Interviewer: A helical glutamate sits among small hydrophobic residues at this site on the target, a PqqD family protein from Paenibacillus darwinianus.

The target sequence is: MQAKYVLNIGPASYKMNRKMIDKERQQMSSLSLLSIPAKAAAVRSQSMPPDMILLNLNSGYYYSTNPVGAAVWACCDGLQSVRAIISEVAAAFGVPAEEVQGDILDFLTDMAGEGLLRV

The starting nanobody, numbered sequentially rather than by antibody convention, is: QVQLVETGGGSVQAGDSLTLSCAASERIPRVFRLGWYRQVPGKEREPVAALSSRDGRTNYADSVEGRFTISRDNAKNTMYLRMSSLKPEDTAVYYCAAVVLDEDGNLYSYWGQGTQVTVSS

Folding the sequences together gives this model.
């Protein structure tokens, strides 16, 4: 019943600091622009506007994300690449893809590290 | 309240074709993504095909690529899944889904009730 962290992807992307950037960069699950992420089977989602809640049934942790993160999650259907996801979400929110690429890639990497995605 | 209704399911022989329809009860504004999913009892629901509303780009599961085609007719508020060269492995309940991104940036999903497709060898 405890939120592990909140991810935001907006004009000023903000997330908690993570050791993966500093120390474990080569030890982490690698996501690339060519990866094709799918939702993990044990994850449940529910819209709670303006946010979406994700529950990992295997770990018991839950997470909150903003509408941009919800759109990214919706695009994780196992049918398209990270590059395609970035393009689609950027267009939906009216921003250049290059401005959000890093944030979306980081968000997907965090979700994969939390067991929310299959890559 | 928007409702999606799948029709066109049924029983066919391997090698046959079938077209599923997904009609919305009213026009859905700000559709972000449309999709078809399928589920075999006792297994997870899996994606089959998706269509991006922005540019019409389509994506397919490897198991159906080259055989299935997703499309839509905006005038009829209807999306379709044309399935050709059907195999017994395509036997499942098929669901359509629409994801909406509203003007406040909130995401909502609508799902149909499902239609059975059975393919006999």
């Amino acid at each position: 019943m405890q939120a592990k962290y909140v991810l935001n992807i907006g004009p000023a992307s903000y997330k908690m600091n993570r050791k993966m950037i500093d120390k474990e960069r080569q030890q982490m699950s690698s996501l690339s622009l060519l990866s094709i992420p799918a939702k993990a089977a044990a994850v449940r989602s529910q819209s709670m506007p303006p946010d979406m809640i994700l529950l990992n049934l295997n770990s018991g942790y839950y997470y909150s994300t903003n509408p941009v993160g919800a759109a990214v999650w919706a695009c994780c259907d196992g049918l398209q690449s990270v590059r395609a996801i970035i393009s689609e979400v950027a267009a939906a929110f009216g921003v250049p893809a290059e401005e959000v690429q890093g944030d979306i890639l980081d968000f997907l990497t965090d979700m994969a590290g939390e067991g929310l995605l299959r890559v | 309240q928007v409702q999606l209704v799948e029709t066109g399911g049924g029983s066919v022989q391997a090698g046959d074709s079938l077209t599923l329809s997904c009609a919305a009860s009213e026009r859905i504004p700000r559709v972000f993504r449309l999709g078809w999913y399928r589920q075999v009892p006792g297994k997870e629901r899996e994606p089959v095909a998706a269509l991006s509303s922005r540019d019409g780009r389509t994506n397919y599961a490897d198991s159906v690529e080259g055989r299935f085609t997703i499309s839509r007719d905006n005038a009829k508020n209807t999306m379709y899944l044309r399935m050709s060269s059907l195999k017994p492995e395509d036997t499942a309940v098929y669901y359509c889904a629409a994801v909406v991104l509203d003007e406040d940036g909130n995401l909502y999903s609508y799902w149909g009730q499902g239609t059975q497709v059975t393919v006999s060898s």

How does the binder meet that glutamate?

Designer: The target's Glu88 forms salt bridges with binder Arg33 and Arg57 and a hydrogen bond with binder Ser52. Nearby, Phe32 in CDR1 rests against the target's helices, while CDR3 reaches target Pro49. All structures and outcomes here are computed predictions, so real binding may differ.

Interviewer: What happens with R33K+L101D?

Designer: The predicted effect is negative. Binder Arg33 pairs with target Asp77 and Glu88, and Leu101 in CDR3 covers target Ala92 and Phe93. Lysine may bridge the acids less well, and aspartate puts charge beside a nonpolar patch, but the mutant has no reliable pose to check.

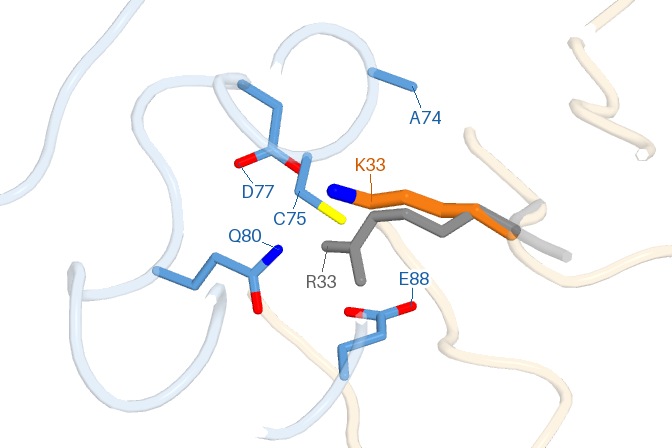
R33K is overlaid on the earlier pose, old side chain gray and new orange, with target residues including Asp77 and Glu88 in blue. Throughout, dashed lines are the polar contacts of just the one model drawn; the discussion ignores those that don't recur across predictions.

Interviewer: And S52E+Y108F?

Designer: It ranks lower than the start. In CDR2, the serine bonded to target Glu88 becomes an acid, which may repel it. Tyr108 in CDR3, against target Pro49, also loses its hydroxyl. With the placement uncertain, I can't separate those effects.

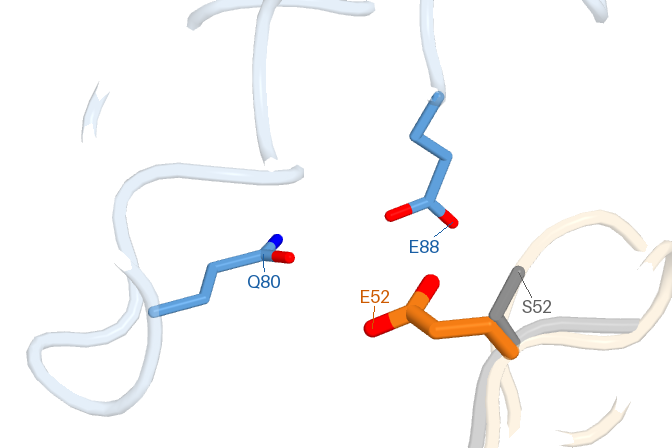
S52E is superimposed on the earlier pose near target Gln80 and Glu88.

Interviewer: What about A50Y+Y108V?

Designer: That is predicted to be harmful. Ala50 in CDR2 only grazes target Asp77 and Leu79, and tyrosine may not fit there. Valine could also fall short of target Pro49. No dependable complex emerges, and the start remains the current lead.

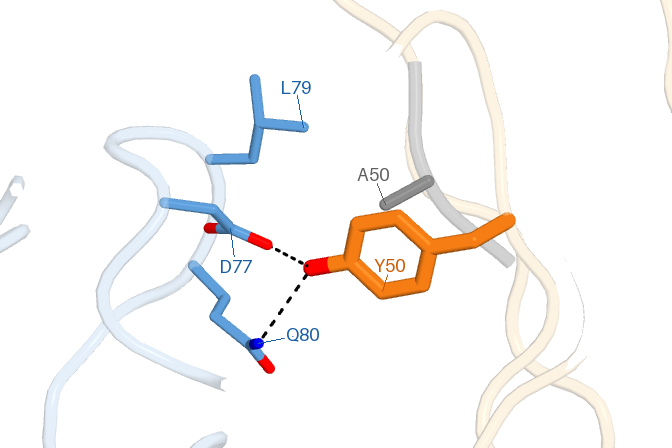
A50Y is shown with target Asp77, Leu79 and Gln80.

Interviewer: How does N106I fare?

Designer: It ranks far higher and becomes the current lead. Asn106 in CDR3 touches target Pro49, whereas isoleucine spans Pro49 and Pro50. Proline rings offer nonpolar surface, which probably suits a hydrocarbon better than an amide. The gain comes although binder Leu107 loses its backbone hydrogen bond to target Ser47 and binder Tyr108 loses its packing against Pro49.

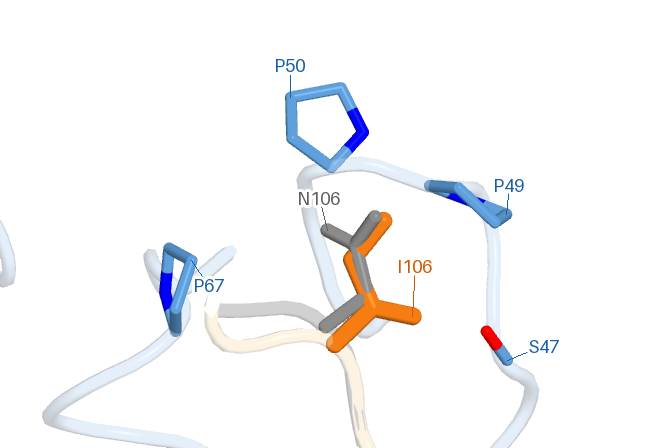
N106I appears with target Ser47, Pro49, Pro50 and Pro67.

Interviewer: What does R54F+D55V do?

Designer: The predicted effect is strongly positive, and both CDR2 mutations are kept. Phenylalanine takes over arginine's contact with target Ala91 and Ala92. Val55 settles against target Glu88, where aspartate has no stable contact. Binder Ser52 also gains packing on Glu88, and binder Val99 on target Ala74. Covering alanines with a ring and removing an acid near an acid could each help.

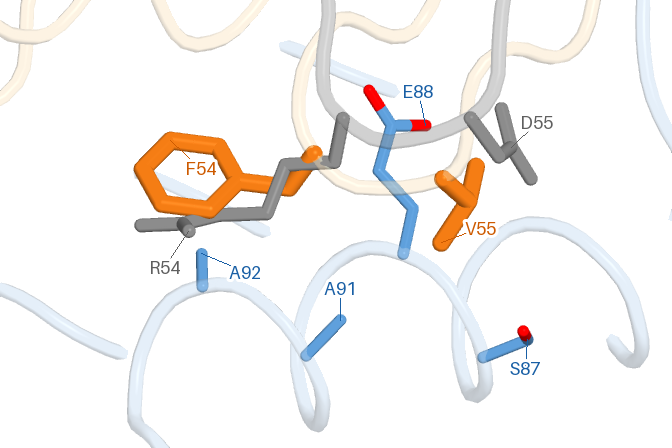
R54F+D55V is shown beside target Ser87, Glu88, Ala91 and Ala92.

Interviewer: And N59Y+G105T?

Designer: It is predicted to be harmless but no improvement, so it isn't kept. Tyr59 in CDR2 retains target Leu79, adds Gln80 and Ala84, and hydrogen-bonds to Glu88. Thr105 in CDR3 meets target Phe93, but binder Leu101 leaves that residue and Ala92. The gains and losses may cancel.

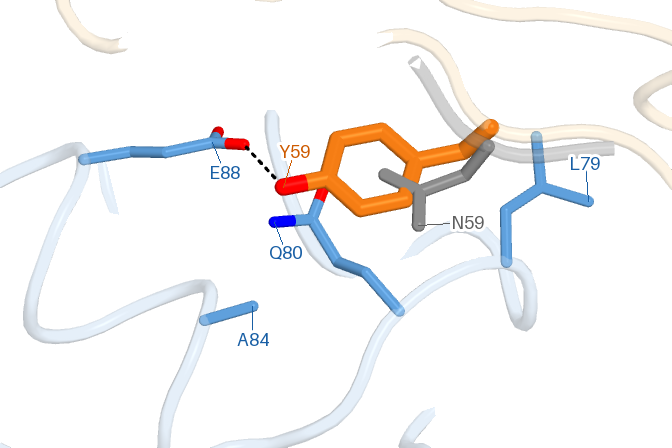
N59Y appears with target Leu79, Gln80, Ala84 and Glu88.

Interviewer: What about F32R+A50L?

Designer: This mutant ranks far lower. Binder Phe32 nestles among target Ala71, Cys75, Glu88 and Ala92, a mostly nonpolar patch that probably accommodates arginine poorly. Leucine at binder position 50 may add crowding, though the pose is too uncertain to tell.

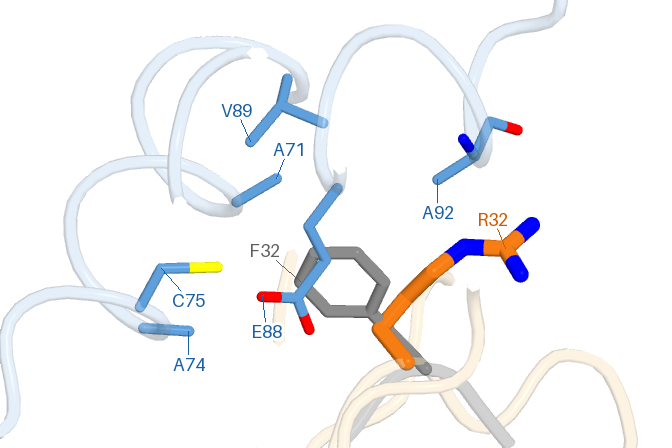
F32R is overlaid on the earlier pose among target Ala71, Cys75, Glu88 and Ala92.

Interviewer: How does S53V+F54Y compare?

Designer: It is predicted to be helpful and becomes the current lead. Neither serine nor valine at binder position 53 steadily touches the target, and Tyr54 covers target Ala91 and Ala92 as phenylalanine does. Binder Val99 and Leu101 even lose packing on target Ala74 and Ala92, respectively. The contacts don't explain this gain.

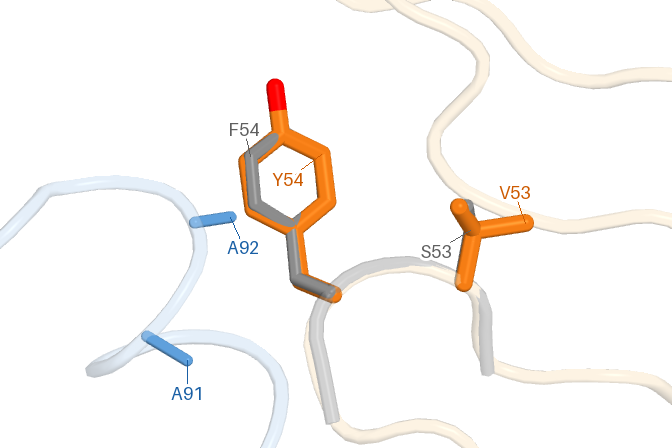
S53V+F54Y is shown with target Ala91 and Ala92.

Interviewer: And F32H+R57Y?

Designer: The predicted effect is strongly negative. Histidine keeps a ring at binder position 32, but a smaller, more polar one may suit that patch less well. The binder also gives up Arg57, which now hydrogen-bonds to the backbone of target Ala84. Either could matter, and the mutant cannot be placed reliably.

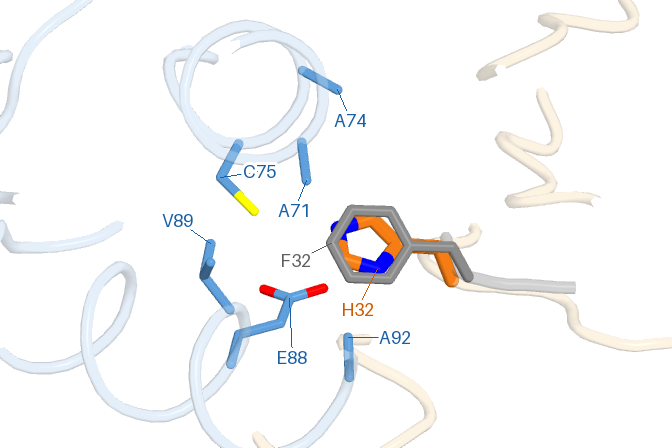
F32H appears among target Ala71, Cys75, Glu88 and Ala92.

Interviewer: What comes of S52T+L107M?

Designer: It ranks far lower, conservative as it looks. Binder Thr52 keeps the hydrogen bond to target Glu88, and Met107 adds target Ala74 to leucine's Ala70 and Ala71. However, binder Arg33 loses packing on Glu88, while binder Arg57 and Asn59 lose hydrogen bonds to the target backbone at Ala84 and Leu79. That disturbance of the polar network may be the cost.

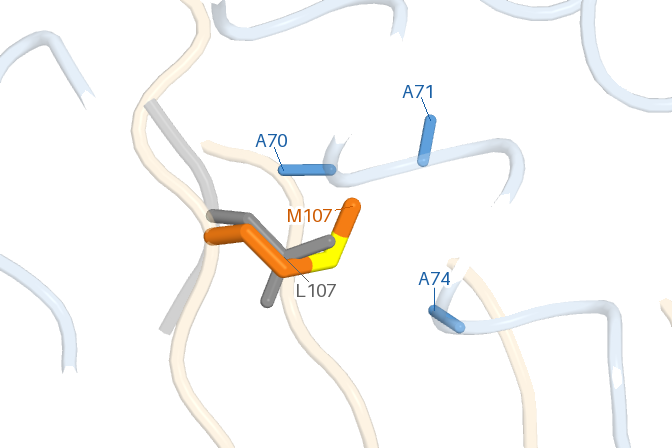
L107M is shown against target Ala70, Ala71 and Ala74.

Interviewer: What about R33A+S52E?

Designer: That is predicted to be very harmful. Alanine cannot make binder Arg33's salt bridges with target Asp77 and Glu88, and glutamate replaces a hydrogen-bonding serine with negative charge. No trustworthy pose results, plausibly because the acidic patch loses its complement.

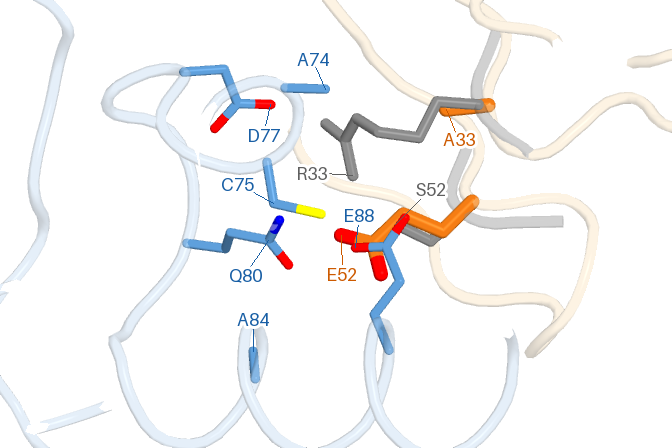
R33A+S52E is superimposed on the earlier pose near target Cys75, Asp77 and Glu88.

Interviewer: And L107Y?

Designer: The mutant ranks lower. Binder Leu107 lies on target Ala70 and Ala71, while tyrosine trades Ala71 for Ala74. Binder Leu101 picks up Ala71, but Val55 comes off target Glu88. The larger ring may shift how the nanobody sits.

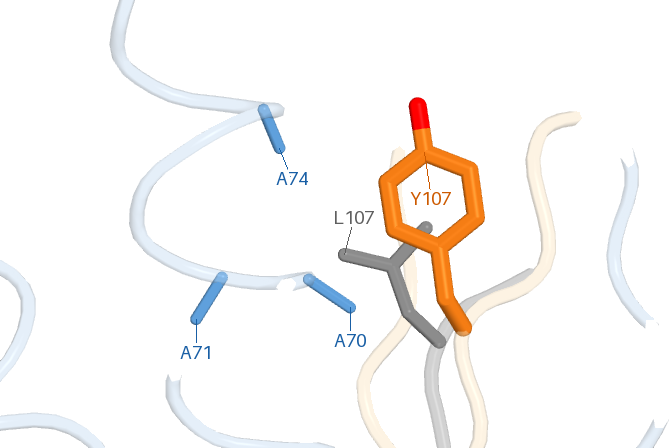
L107Y appears beside target Ala70, Ala71 and Ala74.

Interviewer: What does Y54F+Y108F do?

Designer: The predicted effect is neutral, so the current lead stays. Either ring at binder position 54 covers target Ala91 and Ala92, and binder Leu101 regains Ala92. Binder position 108 loses only a faint touch on target Pro49, suggesting its hydroxyl matters little here.

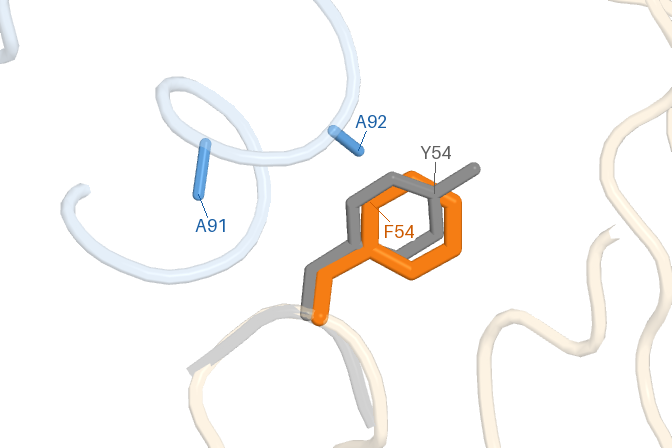
Y54F is shown with target Ala91 and Ala92.

Interviewer: How about A50S+Y54F?

Designer: It ranks about level and isn't adopted. Binder Ser50 gains a hydrogen bond to target Asp77, and the ring at 54 keeps its contacts. Some packing is added elsewhere, but binder Asn59 loses its bond to the backbone of target Leu79, perhaps offsetting the gains.

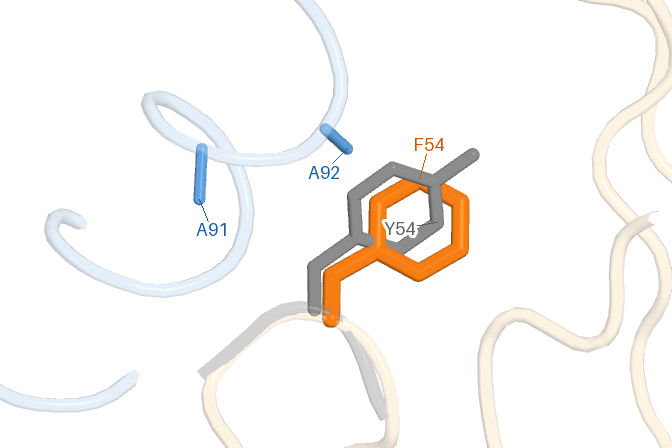
Target Ala91 and Ala92 are drawn beside Y54F.

Interviewer: And Y54G+I106D?

Designer: The pair is predicted to be harmful. Glycine abandons target Ala91 and Ala92, aspartate keeps target Pro49 but loses Pro50, and binder Val55 leaves target Glu88. Reduced nonpolar coverage is a likely cause, though neither mutation is isolated.

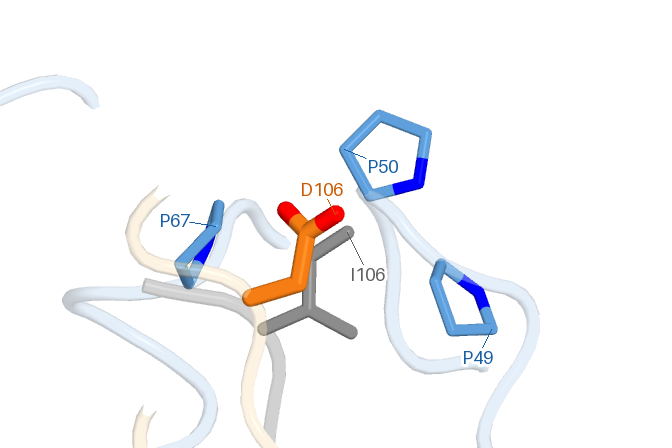
I106D appears with target Pro49, Pro50 and Pro67.

Interviewer: What happens with R33W+N59M?

Designer: It ranks far lower. Tryptophan lacks the charge to pair with target Asp77 and Glu88, and methionine cannot replace asparagine's hydrogen bond to the backbone of target Leu79. That reasoning is chemical inference, since the mutant's placement is unresolved.

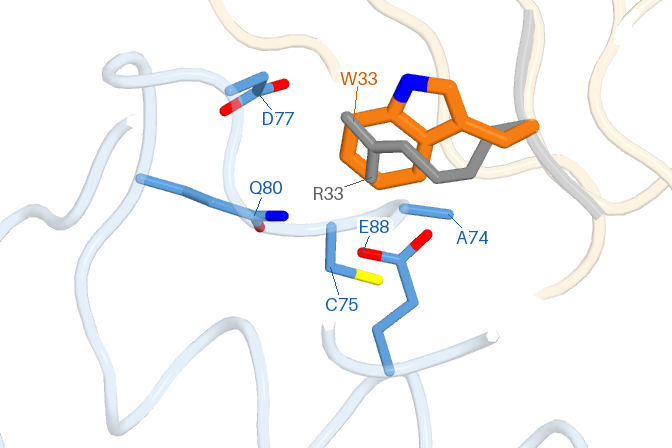
R33W is overlaid on the earlier pose near target Cys75, Asp77 and Glu88.

Interviewer: And Y54F+V99F?

Designer: It is predicted to be harmless, without benefit, and isn't kept. Phe99 in CDR3 rests on target Ala74, which valine only brushes, and binder Pro47 gains target Asp77. Binder Phe54 keeps tyrosine's contacts. The extra packing brings no evident reward.

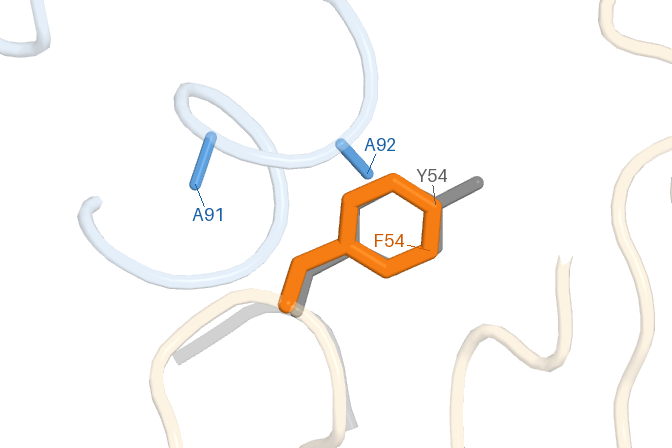
Y54F is drawn next to target Ala91 and Ala92.

Interviewer: Which design comes out best overall?

Designer: The one carrying S53V+R54Y+D55V+N106I, which ranks far higher than the start and has a confidently predicted interface.

Its sequence is: QVQLVETGGGSVQAGDSLTLSCAASERIPRVFRLGWYRQVPGKEREPVAALSVYVGRTNYADSVEGRFTISRDNAKNTMYLRMSSLKPEDTAVYYCAAVVLDEDGILYSYWGQGTQVTVSS

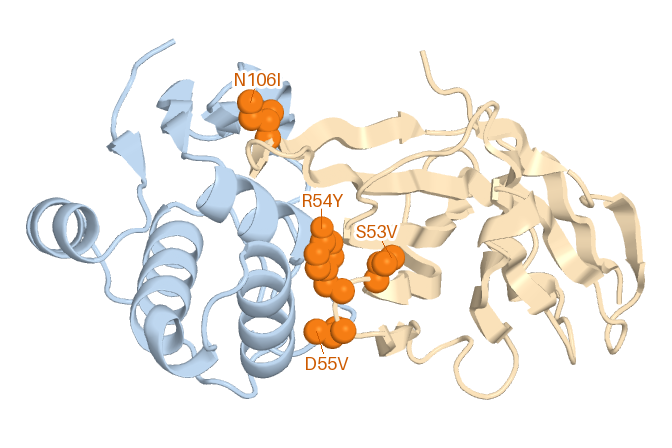
The whole final complex shows the target in pale blue and the binder in pale orange, with side chains changed from the start as orange spheres.

Interviewer: So what does this target want from a binder?

Designer: The predictions favor a polar center with hydrophobic surroundings. Binder Arg33 supplies positive charge for target Asp77 and Glu88, and the small Ser52 hydrogen-bonds to that glutamate. Binder Arg57 and Asn59 bond to the target backbone. Around them, the favored binder has Phe32 on the patch around target Cys75, an aromatic ring at 54 over target Ala91 and Ala92, and an uncharged Val55 beside target Glu88.

The cleanest evidence, from single mutations, favors binder Ile106 over asparagine on the target's prolines, and Leu107 over tyrosine on its alanines. Paired mutations suggest avoiding acids near target Glu88 or on the nonpolar patches, bulk at binder position 50, polar replacements for Phe32, and any of the tested substitutes for Arg33. Added contacts are not enough to raise the prediction, especially when existing hydrogen bonds are lost in exchange.